# Reading a nanobody interface on an MJ1316 domain

The starting design is a 119-residue nanobody that rests its three binding loops, the CDRs, against an MJ1316 RNA cyclic group end recognition domain-containing protein from unclassified Euryarchaeota. All structures and binding outcomes here come from computation, and none has been measured.

Target sequence: MRGTMRRTAREVLNGLRWGGEDRLPLATLWYRDRARPEGVRVIRGSEITGLERRYFTTVSGRLPYYKIERIECAGEVVFDR

Starting nanobody: QVKLQESGGGLVQPGESLTLSCAVSVRLDSSTYTGWYRQAPGKQREMVASILYDGIIIYLDSVKGRFTVSRDNTKNTVKLQMNSLKPEDTAIYYCNAFLVRGRRARDYWGQGTQVTVSS

Backbone model:
């Protein structure tokens, strides 16, 4: 695949955290959750305590990046599966 | 229309306490995130305390142990107990509600209440 490659969820989150002023607390993640009627639930960027290789860490536990369906920051979509 | 109304701000001396209260016009449930933010002149608005999904609570590091956020879903109110106040806590304090409906979410803000801690 060539040209405009999509950034992974991990790359987007790291960009928000480390790519200048920390903007991760402004982010909203839509995360896969089959128990919900919408199939997703919200994770606020302020809940994220760590960004590891295959998992990100929240106040409630470690979660895999591949279940992130969408990331919004300051009202704009910055990742969409 | 979602409305948030803060109260309880004022002028206090260092070491004193204040309780901020916020009346929210919509039902508070597990899909409603609430919290308090503050903004000092010339600075960016910063999160002070948030009540997240399933009631998980997060605090700004500098207020941890001094401030306590709570909410009463039956009264549709959010409170911020501020103890051991310091001059650096001086700011306009804003109540926030973050409402998730389906695959959409939106932040709502109050008009703010001034907290001033002087020496």
């Amino acid at each position: 695949m060539r040209g405009t490659m999509r950034r992974t969820a991990r790359e987007v989150l790291n960009g928000l955290r480390w790519g200048g002023e920390d903007r991760l607390p402004l982010a909203t993640l839509w995360y896969r959750d089959r128990a919900r009627p919408e199939g997703v639930r919200v994770i606020r960027g302020s809940e994220i305590t760590g960004l590891e290789r295959r998992y990100f860490t929240t106040v409630s536990g470690r979660l895999p990046y591949y279940k992130i369906e969408r990331i919004e920051c300051a009202g704009e979509v910055v990742f969409d599966r | 229309q979602v409305k948030l109304q803060e109260s309880g701000g004022g002028l206090v001396q260092p070491g004193e306490s204040l309780t901020l209260s916020c009346a929210v016009s919509v039902r508070l449930d597990s899909s409603t995130y609430t919290g308090w933010y503050r903004q000092a002149p010339g600075k960016q608005r910063e999160m002070v305390a948030s009540i997240l999904y399933d009631g998980i609570i997060i605090y700004l590091d500098s207020v941890k142990g001094r401030f306590t956020v709570s909410r009463d879903n039956t009264k549709n109110t959010v409170k911020l107990q501020m103890n051991s106040l310091k001059p650096e806590d001086t700011a306009i304090y804003y109540c926030n509600a973050f409402l998730v409906r389906g695959r959409r979410a939106r932040d709502y803000w109050g008009q703010g209440t001034q907290v001033t801690v002087s020496s």

Residues are numbered sequentially along each chain, not by an antibody scheme. Binder Tyr33 in CDR1 and Phe98 in CDR3 lie against the target strand bearing Val42 and Arg44. CDR3 also forms salt bridges, from Asp107 to target Arg44 and from Arg103 to target Glu69. In CDR2, Leu52 meets target Glu47, Tyr53 meets target Arg36 and Arg41, and Ile56 and Ile58 cover target Val59.

Each candidate is made from, and compared with, the best design so far, called the parent sequence.

## CDR2 and the base of CDR3

What does I58Y do in CDR2?

Prediction: It is expected to impair binding. Binder Ile58 makes a nonpolar contact with target Val59, whereas the tyrosine candidate cannot be placed reliably on the target. The larger ring may fit this spot poorly.

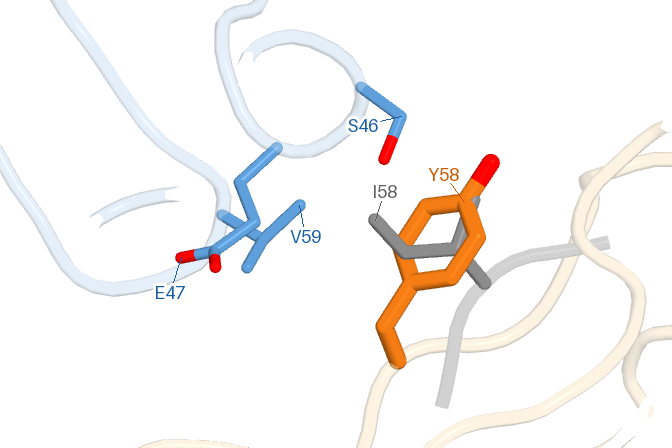
I58Y near target Ser46, Glu47 and Val59, with the old side chain gray, the new one orange and target residues blue. Each close-up shows one of several predicted models, with close polar atoms joined by dashes; a bond that most other predictions lack is treated as absent in the text.

How does D107S, at the base of CDR3, fare?

Prediction: Computed binding is reduced. Serine lacks the negative charge that pairs binder Asp107 with target Arg44. Losing that salt bridge is a likely cause, though no dependable pose emerges to confirm it.

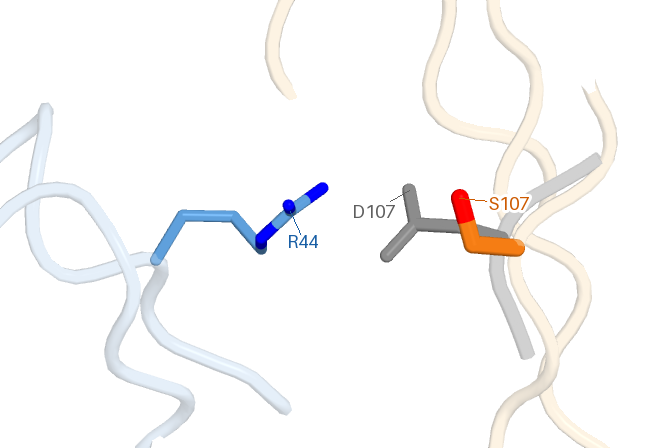
D107S beside target Arg44, with the candidate laid onto the parent's pose.

And D107P at the same position?

Prediction: This mutation is predicted to diminish binding greatly, and the pose is again uncertain. Proline also gives up the bridge to target Arg44, and its constrained backbone may distort the loop, which would explain why it costs more than serine.

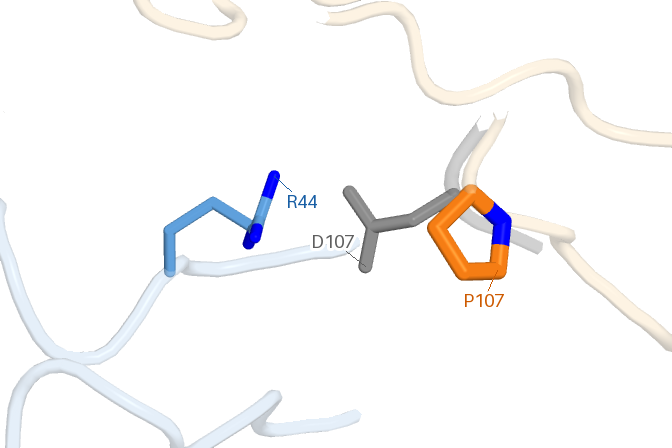
D107P beside target Arg44, with the candidate laid onto the parent's pose.

What follows from Y53W in CDR2?

Prediction: It is predicted to boost binding greatly, and the candidate becomes the parent sequence. Binder Tyr53 hydrogen-bonds to target Arg36 and leans on Arg41, yet tryptophan only grazes target Glu47.

Elsewhere, binder Tyr33 trades its hydrogen bond with the target's Val42 backbone for one with Glu47, framework Tyr37 bonds to the target's Pro25 backbone, and binder Val100 and Ala105 ease away from target Trp30. The benefit seems to come from the nanobody settling differently, with little direct help from the new ring.

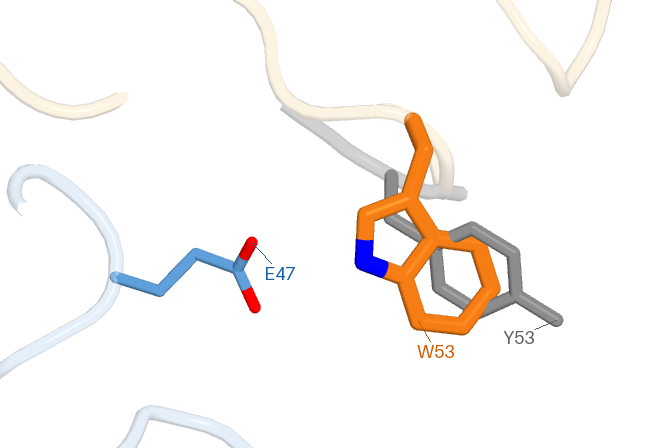
Y53W near target Glu47, with the old binder laid onto the new pose.

What about S50N+W53L+R104E, spanning CDR2 and CDR3?

Prediction: Predicted binding is improved, and all three mutations carry forward. Binder Ser50 scarcely reaches target Ser46, while the longer asparagine rests against it and forms a hydrogen bond. Binder Leu53 has no lasting target contact, nor does position 104 before or after. Asn50 is a plausible contributor, but its effect is not isolated.

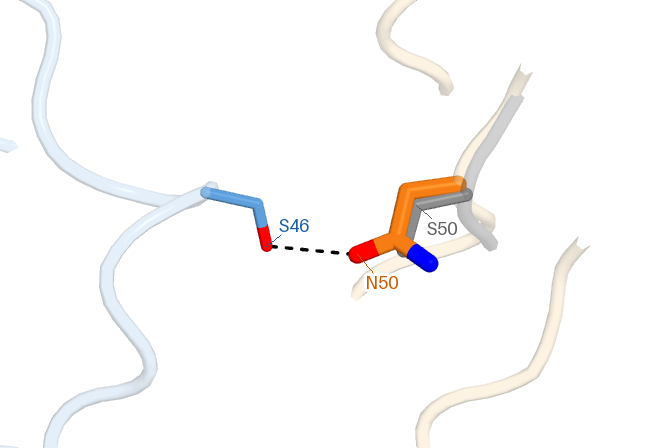
The S50N mutation beside target Ser46.

## CDR1 and CDR3 along the target's strands

What happens when Y33F+F98Y removes a hydroxyl in CDR1 and adds one in CDR3?

Prediction: The pair is predicted to impair binding severely. Binder Phe33 still touches target Arg44 but loses Glu47, having no hydroxyl to donate a hydrogen bond. Binder Tyr98 keeps phenylalanine's contacts with target Thr28, Val42 and Arg44, while framework Tyr37 leaves target Pro25. The missing hydroxyl is a suspect, though either mutation could be responsible.

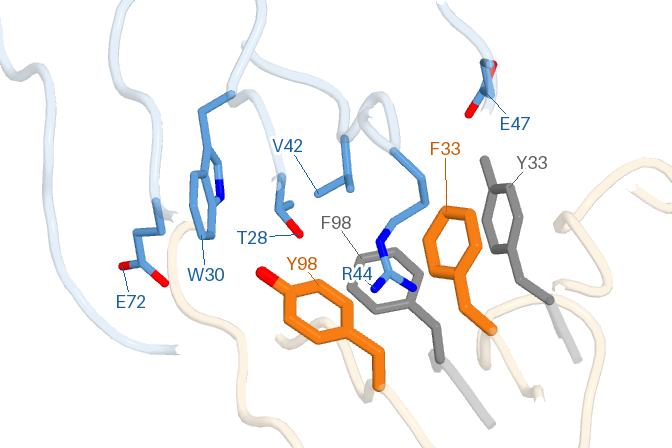
Y33F+F98Y among target Thr28, Trp30, Val42, Arg44, Glu47 and Glu72.

How does Y33R compare?

Prediction: Predicted binding is essentially unchanged, so the parent sequence stays. Binder Arg33 lies along target Arg44, replaces tyrosine's hydrogen bond to Glu47 with a salt bridge, and bonds to the Val42 backbone. Binder Asn50 and Leu52 lose some packing. A long side chain that can donate to target Glu47 appears able to stand in for tyrosine.

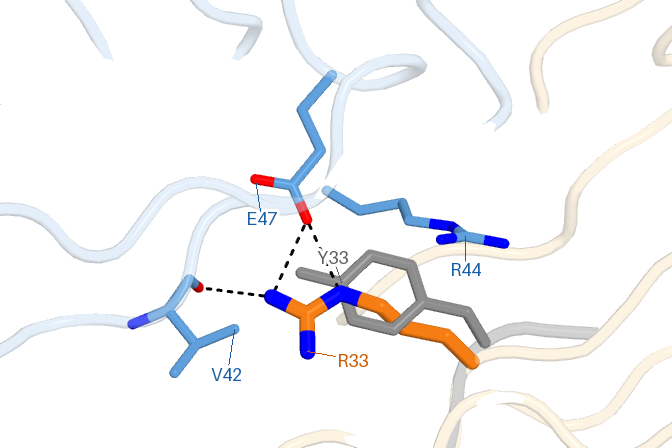
Y33R with target Val42, Arg44 and Glu47.

What is the effect of Y33N+F98D+R103V across CDR1 and CDR3?

Prediction: Modelled binding is sharply reduced, and no reliable pose is found. Two aromatic rings that cover target Arg44 give way to short polar groups. Valine also cannot reproduce binder Arg103's salt bridge to target Glu69 or its side-chain reach toward Glu38 and Val40. The damage cannot be apportioned among the three.

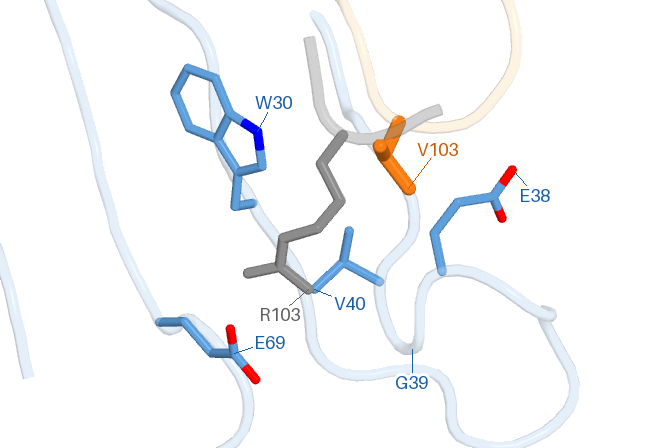
R103V laid onto the parent's pose, near target Trp30, Glu38, Gly39, Val40 and Glu69.

What does Y33S do on its own?

Prediction: It is predicted to diminish binding. Binder Ser33 hydrogen-bonds to target Arg44 but gives up tyrosine's packing there and its link to Glu47. Framework Tyr37 and Met47 also slip from target Pro25. A hydroxyl seems insufficient without the length to deliver it.

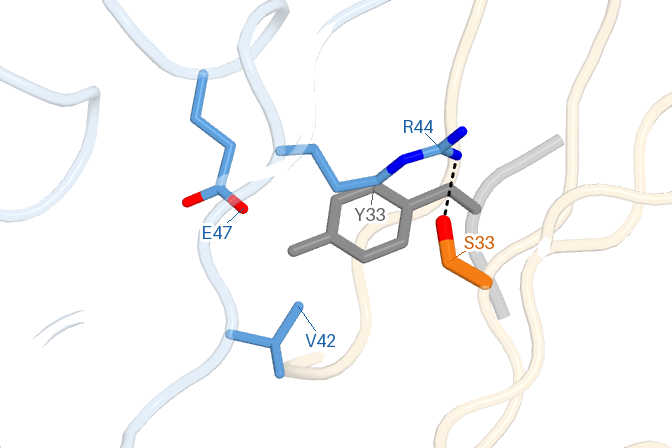
Y33S with target Val42, Arg44 and Glu47.

## The CDR3 loop

How does the loop respond to G102W?

Prediction: The mutation is predicted to impair binding greatly. Binder Gly102 only brushes the target, while tryptophan presses against target Pro37 and Glu38. However, binder Tyr33 loses target Glu47, and Tyr37 loses its bond to the target's Pro25 backbone. The added bulk, or the loss of glycine's flexibility, may unseat these distant contacts.

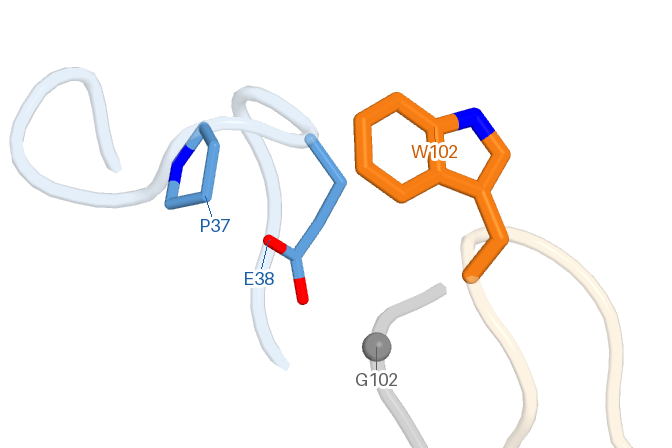
G102W beside target Pro37 and Glu38.

What comes of F98I+D107W, at either end of CDR3?

Prediction: Predicted binding is greatly reduced, and the placement is unresolved. Binder Phe98 and Asp107 both engage target Arg44, one by its ring and one by its charge. Removing both plausibly leaves that arginine poorly held, although neither effect is separated here.

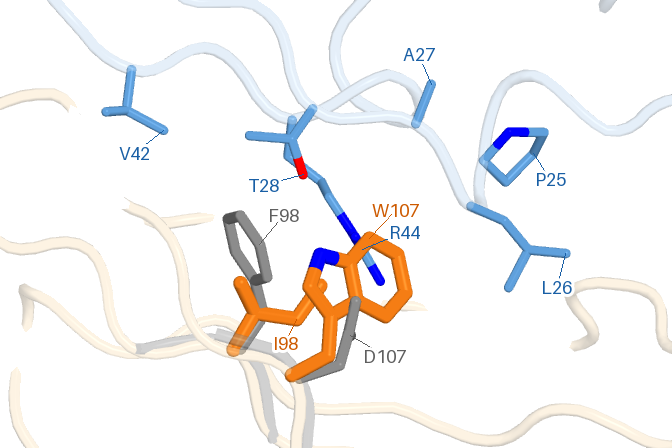
F98I+D107W laid onto the parent's pose, with target Pro25, Leu26, Ala27, Thr28, Val42 and Arg44.

And V100M+R103Y+A105M in the middle of the loop?

Prediction: Together they are predicted to diminish binding substantially. None of the new side chains holds a consistent target contact. Binder Val100's contact with target Val42 goes, as do Arg103's links to target Trp30, Glu38, Val40 and Glu69, and binder Tyr33 loses Glu47. This stretch of CDR3 apparently no longer sits against the target.

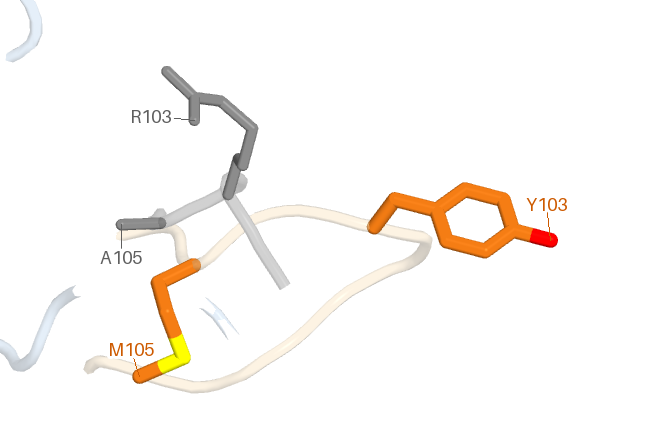
R103Y+A105M, with the old binder laid onto the new pose and no target residue near enough to draw.

## Around target Arg44, Ser46 and Glu47

What does T32Y+I58V do in CDR1 and CDR2?

Prediction: It is predicted to improve binding, and this candidate becomes the parent sequence. Binder position 32 stays off the target, and Val58, like the isoleucine it replaces, makes only glancing contact. Elsewhere, binder Tyr33 gains a hydrogen bond to the target's Arg44 backbone, Ala105 settles against target Trp30, and Phe98 leaves target Val42. The gain may be indirect, since contacts at the mutated positions do not explain it.

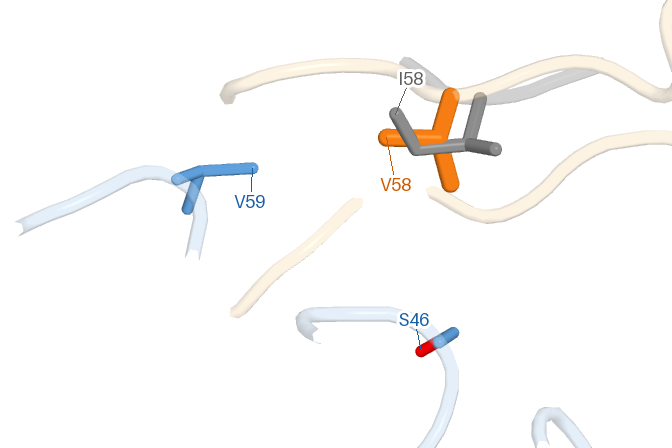
The I58V mutation near target Ser46 and Val59.

How does Y33D+F98L+D107Y fare in CDR1 and CDR3?

Prediction: Computed binding is strongly reduced. Binder Asp33 forms a salt bridge with target Arg44 but sits close to the like-charged Glu47. Binder Leu98 keeps target Arg44 and loses Thr28. Binder Tyr107 exchanges aspartate's salt bridge for hydrogen bonds to target Thr28 and the Ala27 backbone. The new polar contacts seem unable to offset the combined losses.

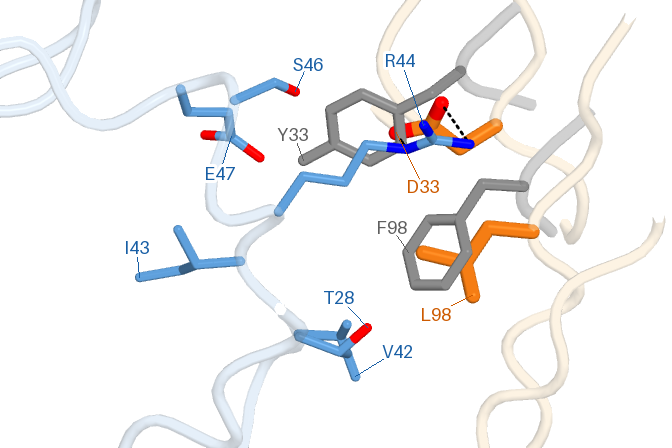
Y33D+F98L among target Thr28, Val42, Ile43, Arg44, Ser46 and Glu47.

What about Y33E alone?

Prediction: It is predicted to impair binding severely. Binder Glu33 loses tyrosine's hydrogen bonds and packing, and brings a negative charge near target Glu47. Binder Asn50 and Leu52 also loosen from target Ser46. Repulsion would explain why glutamate fares so much worse than arginine, another long, charged residue.

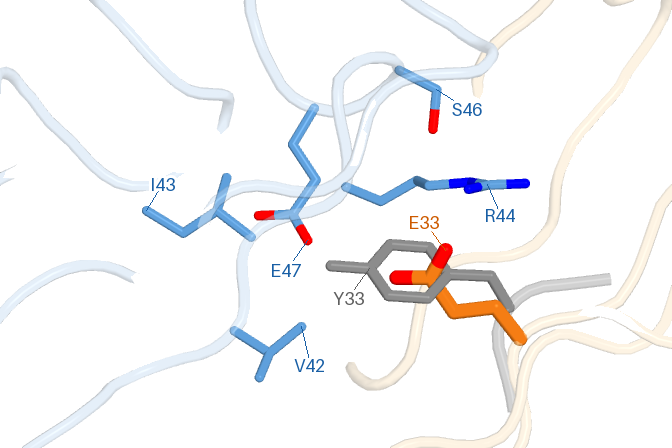
Y33E with target Val42, Ile43, Arg44, Ser46 and Glu47.

What results from N96A+F98P at the start of CDR3?

Prediction: Predicted binding is reduced by a wide margin. Binder Ala96 loses asparagine's faint contact with target Arg44, while Pro98 keeps Arg44 but loses Thr28. The nanobody shifts, breaking the bonds from its Tyr33 and Tyr37 to the target backbone. Proline may reshape the loop, though it is not tested alone.

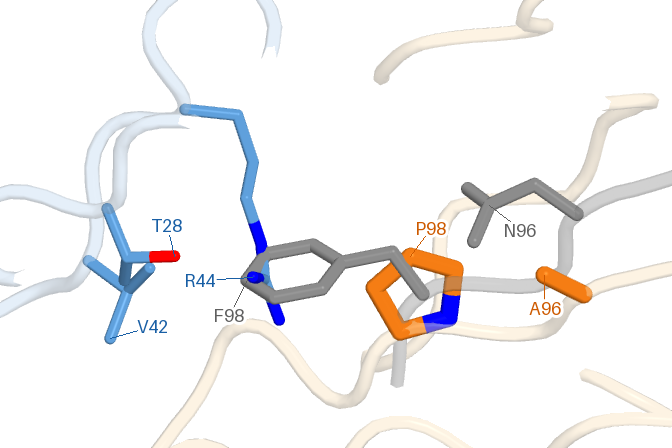
N96A+F98P near target Thr28, Val42 and Arg44.

What does L52Y do in CDR2?

Prediction: This mutation is predicted to diminish binding greatly. Binder Leu52 nestles among target Ser46, Glu47 and Val59, whereas tyrosine engages only Glu47, adding a hydrogen bond. The nanobody moves, and its Tyr33 loses target Arg44 and its own bond to Glu47. The larger ring may take over Tyr33's partner at the expense of the overall fit.

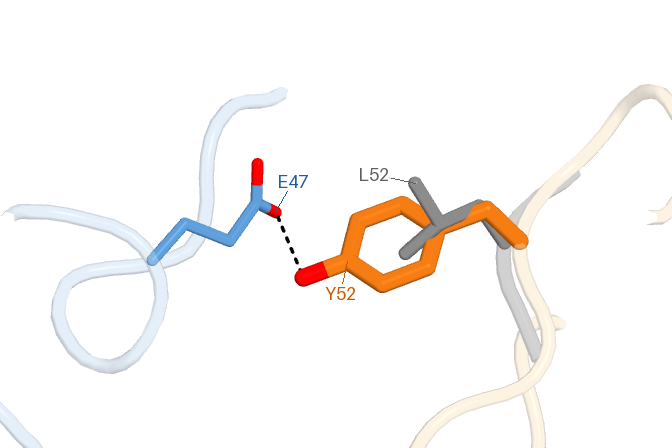
L52Y beside target Glu47, with the old binder laid onto the new pose.

## What this target wants from a binder

The best design carries T32Y+S50N+Y53L+I58V+R104E. It is predicted to bind far better than the starting nanobody, and its interface is modelled with confidence.

Best sequence: QVKLQESGGGLVQPGESLTLSCAVSVRLDSSYYTGWYRQAPGKQREMVANILLDGIIVYLDSVKGRFTVSRDNTKNTVKLQMNSLKPEDTAIYYCNAFLVRGREARDYWGQGTQVTVSS

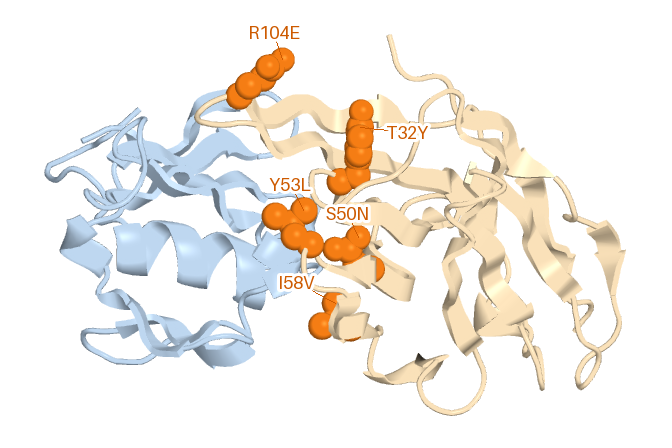
The whole final complex, with the target pale blue, the binder pale orange and side chains that differ from the start as orange spheres.

The predictions favor surrounding target Arg44. Binder position 33 needs a long side chain that lies along it and donates a hydrogen bond to target Glu47, with tyrosine and arginine performing about equally. Position 107 favors aspartate for the salt bridge. Phe98 covers target Thr28 and Arg44, though its replacements are only tested in combination.

In CDR2, the predictions favor moderate sizes: Asn50 to bond with target Ser46, Leu52 to fit among target Ser46, Glu47 and Val59, and a compact nonpolar residue at 58. Position 53 need not contact the target at all.

The best model also keeps binder Val100 on target Val42, Arg103 along target Glu38 and Val40, and Ala105 on target Trp30. The framework contributes too, with Tyr37, Met47 and Trp109 at the target's Pro25–Leu26 patch, and Lys43 and Gln44 at target Glu21.

The predictions disfavor acidic or short residues at binder position 33, uncharged replacements at 107, tyrosine at 52 or 58, and tryptophan at 102. Above all, they favor preserving the fit of the whole nanobody, since a new local contact often comes with losses elsewhere.